Mutations in a nanobody designed against a DUF5615 family PIN-like protein

Target, a DUF5615 family PIN-like protein from Verrucomicrobiota: MKVLLDECVPRPIRTLLPSHEVSTVQQAGWGRISNGDLLLRAEERFEVFITSDKNLRYQQKLSSRRIGIIELLTTDWVILNRMSQALNDAINSLNPKNSYIEIQLPKHF

Starting nanobody, numbered sequentially along the chain: QVQLVESGGGLVQAEGSLRLSCLVSGDVSSSYIMGWYRQAPGKQREFVARISSADMEWYADSVRGRFTISKDNSKKTLYLQMGSLQPEDTAVYYCRLVGTGDYWGQGTQVTVSS

The predicted pose of the binder on its target:
Amino acid sequence: MKVLLDECVPRPIRTLLPSHEVSTVQQAGWGRISNGDLLLRAEERFEVFITSDKNLRYQQKLSSRRIGIIELLTTDWVILNRMSQALNDAINSLNPKNSYIEIQLPKHF
Amino acid sequence: QVQLVESGGGLVQAEGSLRLSCLVSGDVSSSYIMGWYRQAPGKQREFVARISSADMEWYADSVRGRFTISKDNSKKTLYLQMGSLQPEDTAVYYCRLVGTGDYWGQGTQVTVSS
């Protein structure tokens, strides 16, 4: 899938996504734009947006967007690096009827 | 470089069906989004449907349940099966591919008579 990483997401997360084409908001030249404008641009070129912004769900009308969203509950790379299966499973579960998935923290780390 | 060639447009009576095809040539990245857009006279171009390289499908509300997007990777062809056509579906239909670049076809005319 074509995946866009939000600014706050650790860039090494791309090493967990070898079967996907990963870009960052900075590489797209979309740093410093509002969340609404970001998603409007992203839905035209990407299938998945990965963010750690827990408020995005409440600030945007996500059901009208043509993009799947993965919310990370941590940006700690040590924790994220152990969550490769959960992340890939979440991406593979995205569809128009289930377009927002919150990645749960591991119970033991 | 990618090229897109649409076909299958034409004149059809209301409640009829058409299948549009878009032949893709050139080097396409492994991750892509292909879709259909349409533009009626005097209106802005609007989204119709899209399918990704991972087979994720999205539809505009105005066509959901009537149109089906599909692809055939071996033939490098994108399809739009249009059913229950209405005069409001009259437009030029454009194929689009978003991969490394953003590419558009020349369009094919669909005319639905009452």
């Amino acid at each position: 899938m074509k995946v866009l990483l939000d600014e706050c997401v650790p860039r090494p997360i791309r090493t967990l996504l070898p079967s996907h084409e990963v870009s960052t908001v900075q590489q797209a030249g979309w740093g410093r734009i509002s969340n609404g404008d970001l998603l409007l641009r992203a839905e035209e070129r990407f299938e998945v947006f990965i963010t750690s912004d827990k408020n995005l769900r409440y600030q945007q009308k996500l059901s009208s967007r043509r993009i799947g969203i993965i919310e990370l509950l941590t940006t700690d790379w040590v924790i994220l690096n152990r969550m490769s299966q959960a992340l890939n499973d979440a991406i593979n579960s995205l569809n128009p009827k289930n377009s927002y998935i919150e990645i749960q923290l591991p119970k033991h780390f | 470089q990618v090229q897109l060639v649409e076909s299958g447009g034409g004149l059809v009576q209301a409640e009829g069906s058409l299948r549009l095809s878009c032949l893709v040539s050139g080097d396409v990245s492994s991750s892509y989004i292909m879709g259909w857009y349409r533009q009626a006279p005097g209106k802005q171009r609007e989204f119709v449907a899209r399918i990704s390289s991972a087979d994720m499908e999205w539809y505009a509300d105005s066509v959901r349940g009537r149109f089906t997007i599909s692809k055939d990777n071996s033939k490098k062809t994108l399809y739009l099966q249009m059913g229950s056509l209405q005069p409001e579906d009259t437009a030029v239909y454009y194929c689009r591919l978003v991969g490394t670049g953003d590419y558009w076809g020349q369009g094919t005319q669909v005319t639905v008579s009452s």

All structures and binding outcomes below are predictions drawn from a modelled interface, and none has been measured.

Candidate 1. E57I replaces a CDR2 glutamate that only grazes target P96. With this mutation, the binder is predicted to hold the target more firmly, and the candidate becomes the current lead. I57 is just as marginal to P96, so no new contact explains the gain. Removing a negative charge at the edge of the interface may be what helps.

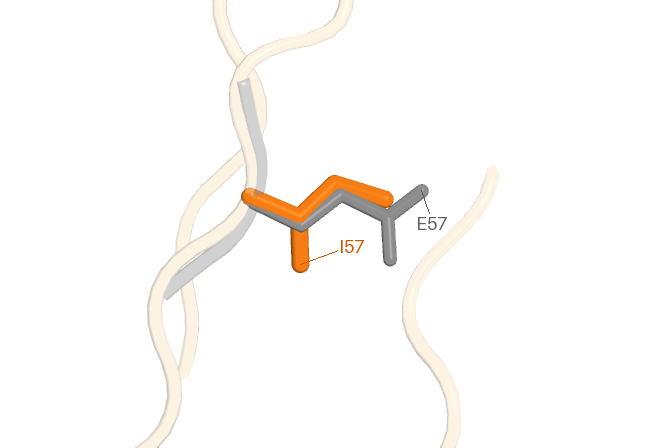
Binder mutation E57I, with no target residue near enough to draw; close-ups show the old side chain in gray, the new one in orange and target residues in blue. These views use one predicted model apiece and draw its polar contacts as dashes; only those that persist from model to model count as bonds in the text.

Candidate 2. G99A adds a methyl group to a CDR3 glycine whose backbone hydrogen-bonds to target K2. The modelled binder performs like the current lead, which is retained. A99 makes the same bond, probably because a main-chain contact asks little of the side chain.

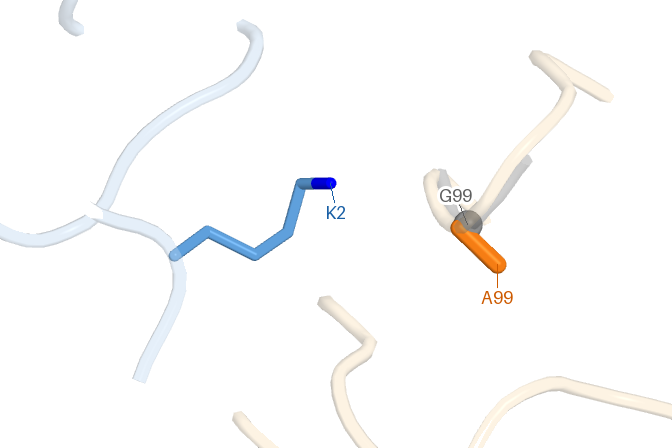
Binder mutation G99A, shown with target K2.

Candidate 3. M34I changes a CDR1 methionine that has no persistent contact with the target. Modelling places the candidate above the current lead, and M34I is carried forward alongside E57I. I34 makes no steady contact either, leaving the gain unexplained by the interface. This position usually faces the nanobody core, where a β-branched residue might steady the neighbouring loop.

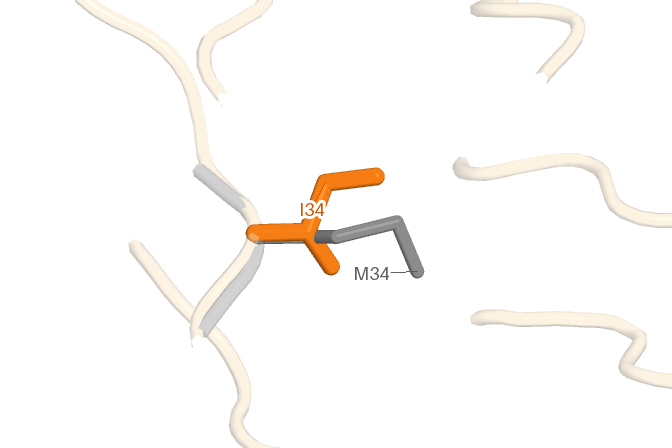
Binder mutation M34I, with no target residue within drawing range.

Candidate 4. R96L substitutes leucine for the CDR3 arginine that forms a salt bridge with target E44. The mutation weakens predicted binding and is dropped. L96 has no lasting contact with the target. The likely cost is the ion pair, since a hydrocarbon side chain offers nothing to a carboxylate.

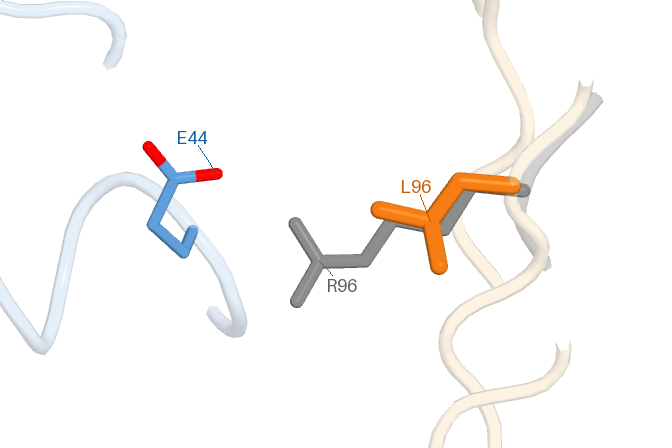
Binder mutation R96L, shown with target E44.

Candidate 5. W58L alters the CDR2 tryptophan that lies against target R65, R66, I67 and P96. With leucine here, the binder is predicted to hold the target far less firmly, and the current lead stands. No reliable bound arrangement emerges, so new contacts cannot be assigned. The broad indole ring probably spans this stretch of target loop in a way that a smaller aliphatic group cannot.

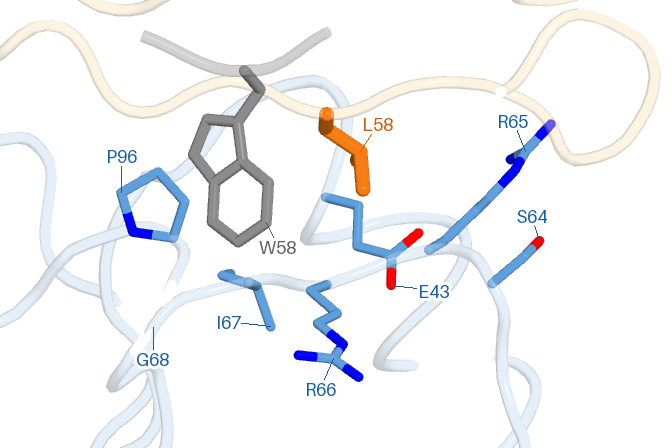
Binder mutation W58L, shown with target E43, S64, R65, R66, I67, G68 and P96.

Candidate 6. I33E puts an acid in place of the CDR1 isoleucine nestled against target K2, R45, F46 and E47. The modelled binder falls far short of the current lead and is set aside. It cannot be placed on the target with confidence. Although K2 and R45 are basic, the isoleucine presumably uses the nonpolar parts of their side chains, and a glutamate would bury a charge near target F46 and the acidic E47.

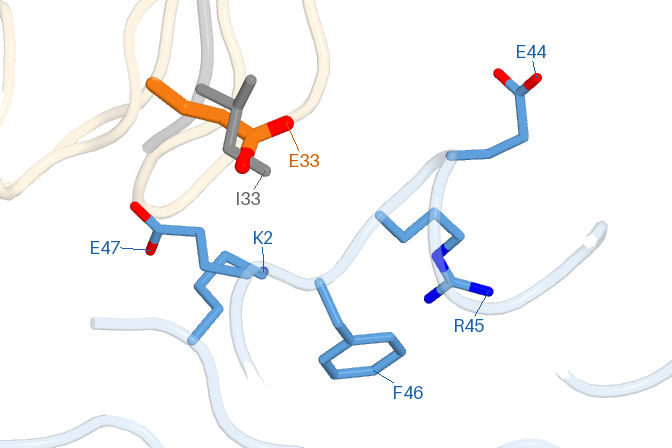
Binder mutation I33E, shown with target K2, E44, R45, F46 and E47.

Candidate 7. M56W enlarges a CDR2 methionine that rests on target M1 and L94. Modelling puts the candidate below the current lead, so M56 stays. W56 touches target G68, L94 and N95 and hydrogen-bonds to the L94 backbone, but the contact with M1 is gone. The added contacts do not compensate, perhaps because a flexible nonpolar chain fits between M1 and L94 better than a rigid ring.

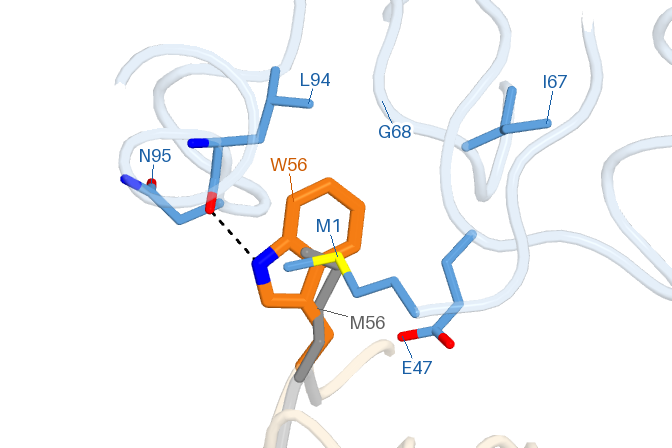
Binder mutation M56W, shown with target M1, E47, I67, G68, L94 and N95.

Candidate 8. S52V replaces the CDR2 serine that sits against target E47 and hydrogen-bonds to it. The mutation greatly weakens predicted binding and is not kept. The model settles on no dependable complex. Valine has no hydroxyl to donate to the carboxylate, and its branched side chain may also crowd a closely fitted spot.

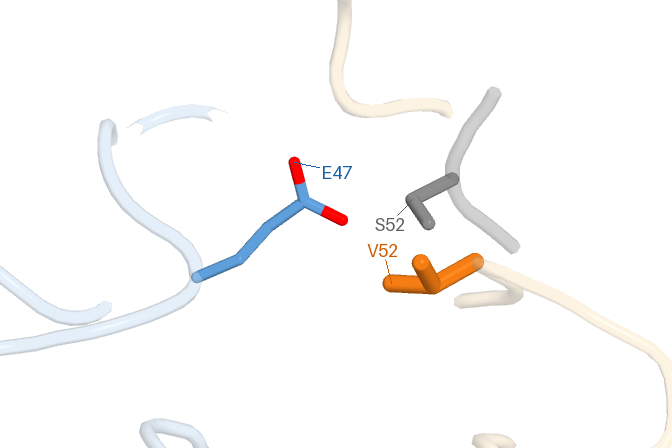
Binder mutation S52V, shown with target E47.

Candidate 9. S31H introduces an imidazole ring at a CDR1 serine that touches target E21. With this mutation, the binder is expected to grip the target more firmly, and the candidate becomes the current lead, carrying S31H, M34I and E57I. H31 keeps the contact with E21 and also reaches target H20. The larger polar side chain plausibly covers surface that serine is too short to meet.

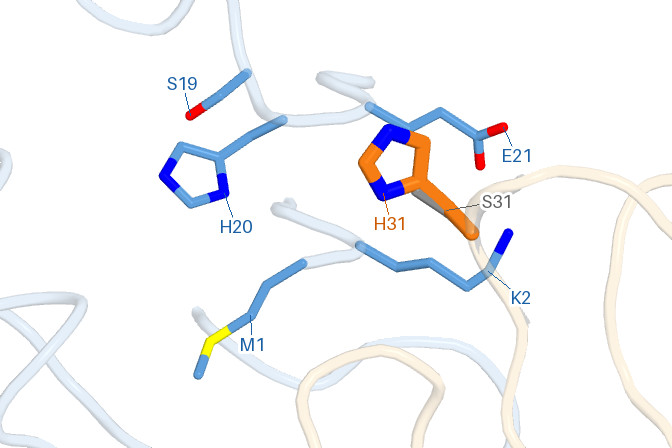
Binder mutation S31H, shown with target M1, K2, S19, H20 and E21.

Candidate 10. G99D places an acid at the CDR3 glycine that bonds through its backbone to target K2. The modelled binder matches the current lead, and glycine is retained. D99 preserves the backbone bond but forms no salt bridge with the lysine. As with alanine, the side chain appears to contribute little.

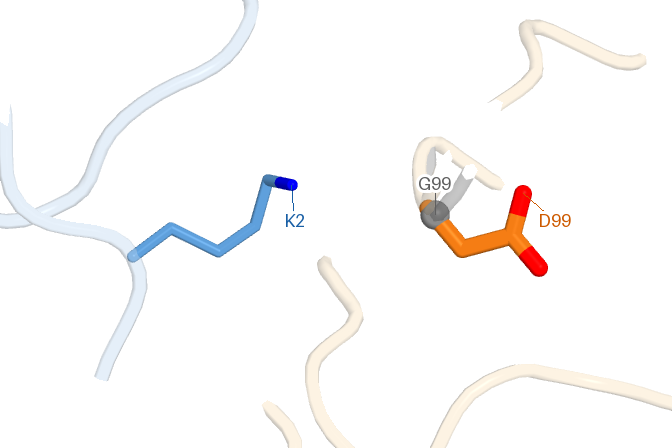
Binder mutation G99D, shown with target K2.

Candidate 11. Y32E exchanges a CDR1 tyrosine, in only glancing contact with target K2, for glutamate. Modelling ranks the candidate below the current lead, which is unchanged. E32 makes no steady contact, and the neighbouring binder residue I33 loses its packing against target R45. The aromatic ring may therefore act indirectly, by holding CDR1 in a shape that seats I33.

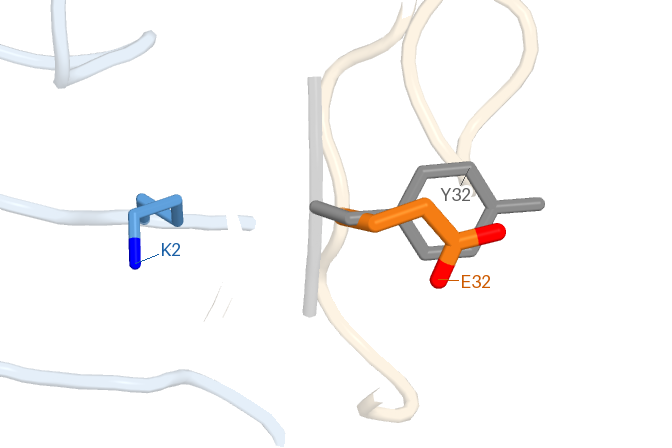
Binder mutation Y32E, shown with target K2.

Candidate 12. Y32F removes only the hydroxyl from the same tyrosine at the fringe of target K2. The mutation leaves predicted binding about as it is and is not adopted. F32 brushes K2 just as lightly. Taken with Y32E, this suggests that the ring is useful and the hydroxyl dispensable.

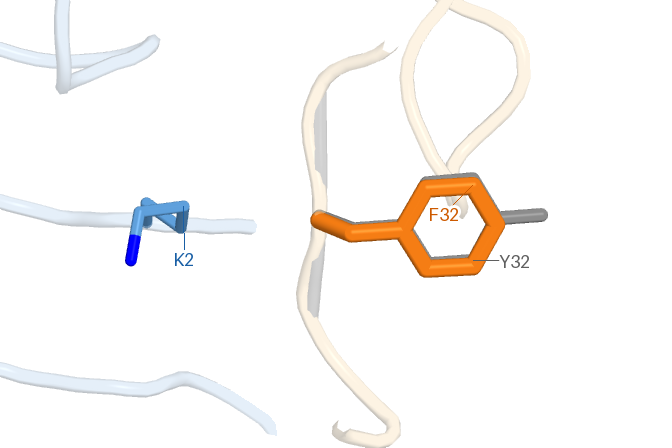
Binder mutation Y32F, shown with target K2.

Candidate 13. W58V puts a small branched residue in place of the tryptophan covering target R65, R66, I67 and P96. With valine, the binder is predicted to hold the target less firmly, and W58 stays. V58 reaches only R66. Binder Y37 gains a hydrogen bond to target R66, binder M56 trades target L94 for N95, and binder I33 loses target R45. Both aliphatic replacements point to a need for the large ring, although the contacts do not explain why valine costs less than leucine.

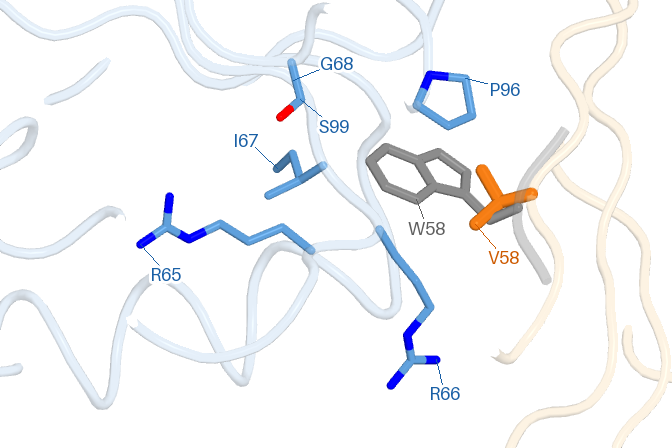
Binder mutation W58V, shown with target R65, R66, I67, G68, P96 and S99.

Candidate 14. S52D converts the serine that hydrogen-bonds to target E47 into aspartate. The modelled binder performs far below the current lead and is discarded. It docks differently, with D52 touching and hydrogen-bonding to target T74 and bonding to the backbone of T75. Repulsion from E47 probably disfavors the original arrangement. Neither valine nor aspartate can stand in for the serine as a small hydrogen-bond donor.

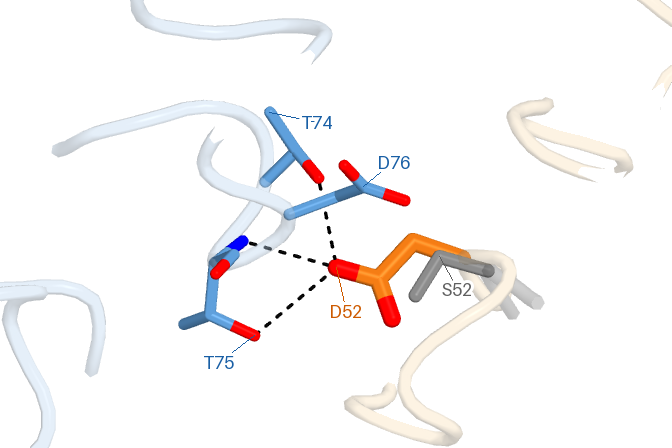
Binder mutation S52D, with the old binder laid onto the new pose and target T74, T75 and D76 drawn.

Candidate 15. I57R places a positive charge at the CDR2 isoleucine that skims target P96. Modelling puts the candidate level with the current lead, so I57 remains. R57 has the same faint contact. Since a basic residue serves as well as a nonpolar one, the earlier gain from E57I more likely reflects the loss of glutamate than any particular fit of isoleucine.

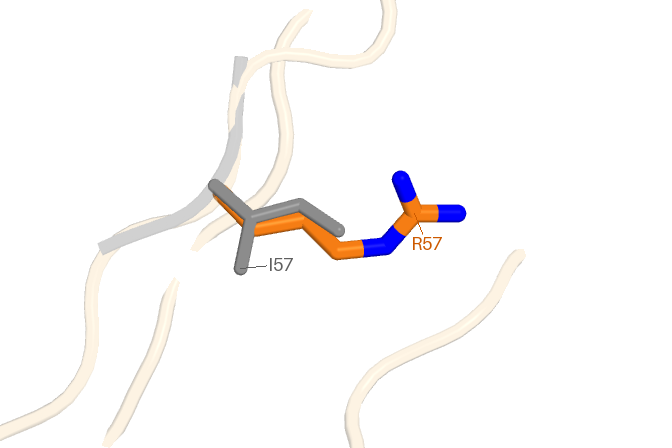
Binder mutation I57R, with no target residue close enough to be shown.

Candidate 16. R50Q neutralizes a CDR2 arginine that hydrogen-bonds to the backbone of target E43, F46 and R66 and lies against the like-charged R66 side chain. Predicted binding is essentially unchanged, and the current lead keeps R50. Q50 touches and hydrogen-bonds to R66 alone. Binder Y37 also gains a bond to R66, while binder R96 now lies close to its positive charge. Lost backbone bonds may be offset by the new bonds and by relief of the repulsion at position 50.

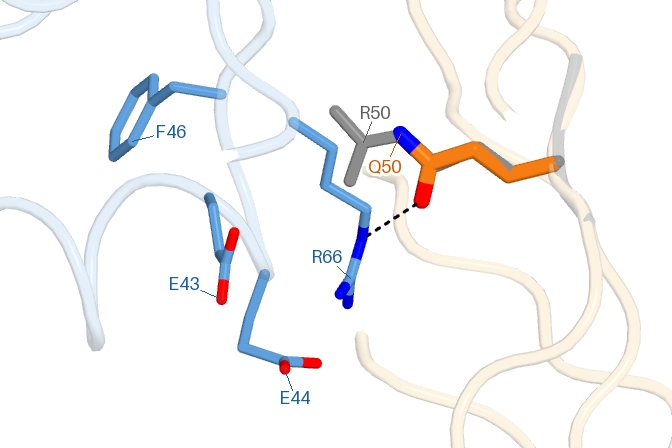
Binder mutation R50Q, shown with target E43, E44, F46 and R66.

Candidate 17. V98T swaps a methyl for a hydroxyl on the CDR3 valine that leans on target R45. With this mutation, the binder is expected to hold the target less firmly, and V98 is retained. T98 bonds to the backbone of target E44 instead of packing against R45. Binder H31 picks up target K2, but binder I33 and G99 lose their contacts with it, and binder R50 loses its bond to target F46. The new polar contact seems to shift the interface at the expense of several existing ones.

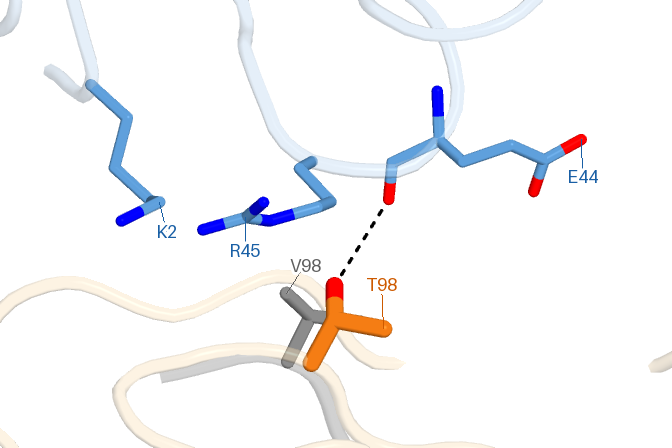
Binder mutation V98T, shown with target K2, E44 and R45.

Candidate 18. R96K substitutes lysine for the CDR3 arginine paired with target E44. The modelled binder performs on a par with the current lead, which is kept. K96 maintains the salt bridge, and binder M56 gains a contact with target N95. Together with R96L, this suggests that the positive charge matters more than the group carrying it.

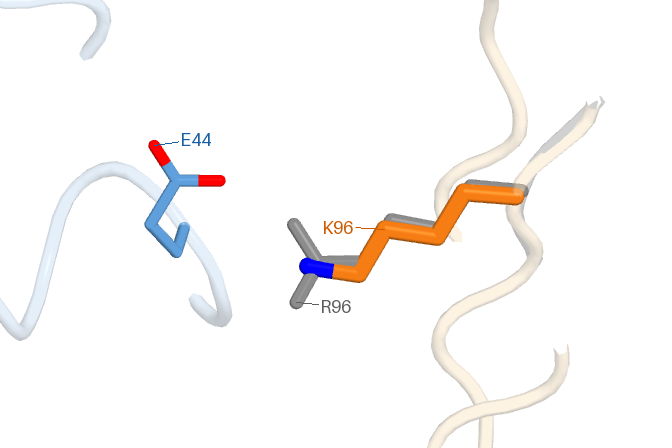
Binder mutation R96K, shown with target E44.

Candidate 19. M56E introduces an acid at the CDR2 methionine in contact with target M1 and L94. Modelling places the candidate far below the current lead, and it is not carried forward. No trustworthy docking is found. A carboxylate is probably a poor partner for these two nonpolar residues, and nearby target E47 may repel it.

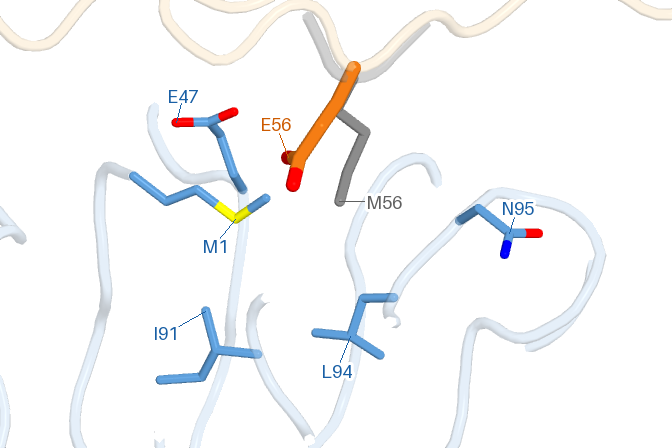
Binder mutation M56E, with the variant laid onto the earlier design's pose and target M1, E47, I91, L94 and N95 drawn.

The best design overall is candidate 9, which combines S31H, M34I and E57I. It has a confidently modelled interface and is predicted to bind far better than the starting nanobody.

Final sequence: QVQLVESGGGLVQAEGSLRLSCLVSGDVSSHYIIGWYRQAPGKQREFVARISSADMIWYADSVRGRFTISKDNSKKTLYLQMGSLQPEDTAVYYCRLVGTGDYWGQGTQVTVSS

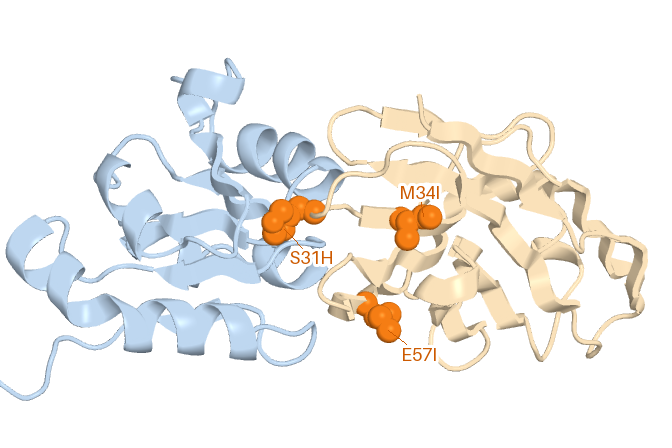
The whole final complex, with the target in pale blue, the binder in pale orange and the side chains that differ from the start as orange spheres.

Against this target, the predictions favor an interface carried by binder positions 33, 52, 56 and 58. They call for a nonpolar residue such as isoleucine at 33 against target K2, R45, F46 and E47, and a small hydrogen-bond donor at 52 for target E47. Position 56 suits a flexible nonpolar chain against target M1 and L94, and 58 a broad aromatic ring across target R65 to I67 and P96. In CDR3, the predictions favor either arginine or lysine at 96 for target E44, and nonpolar valine at 98 for target R45. Binder Y37, F47 and A54 also contact the target but are untested.

Around this core, the predictions favor histidine at binder position 31, an aromatic ring at 32, isoleucine at 34 and isoleucine or arginine at 57. Position 50 tolerates glutamine, and 99 accepts alanine or aspartate. They disfavor acids at 32, 33, 52, 56 and 57, valine at 52, small aliphatic residues at 58 and loss of the charge at 96. A new hydrogen bond that displaces existing packing, as with M56W or V98T, is also predicted to be a poor trade.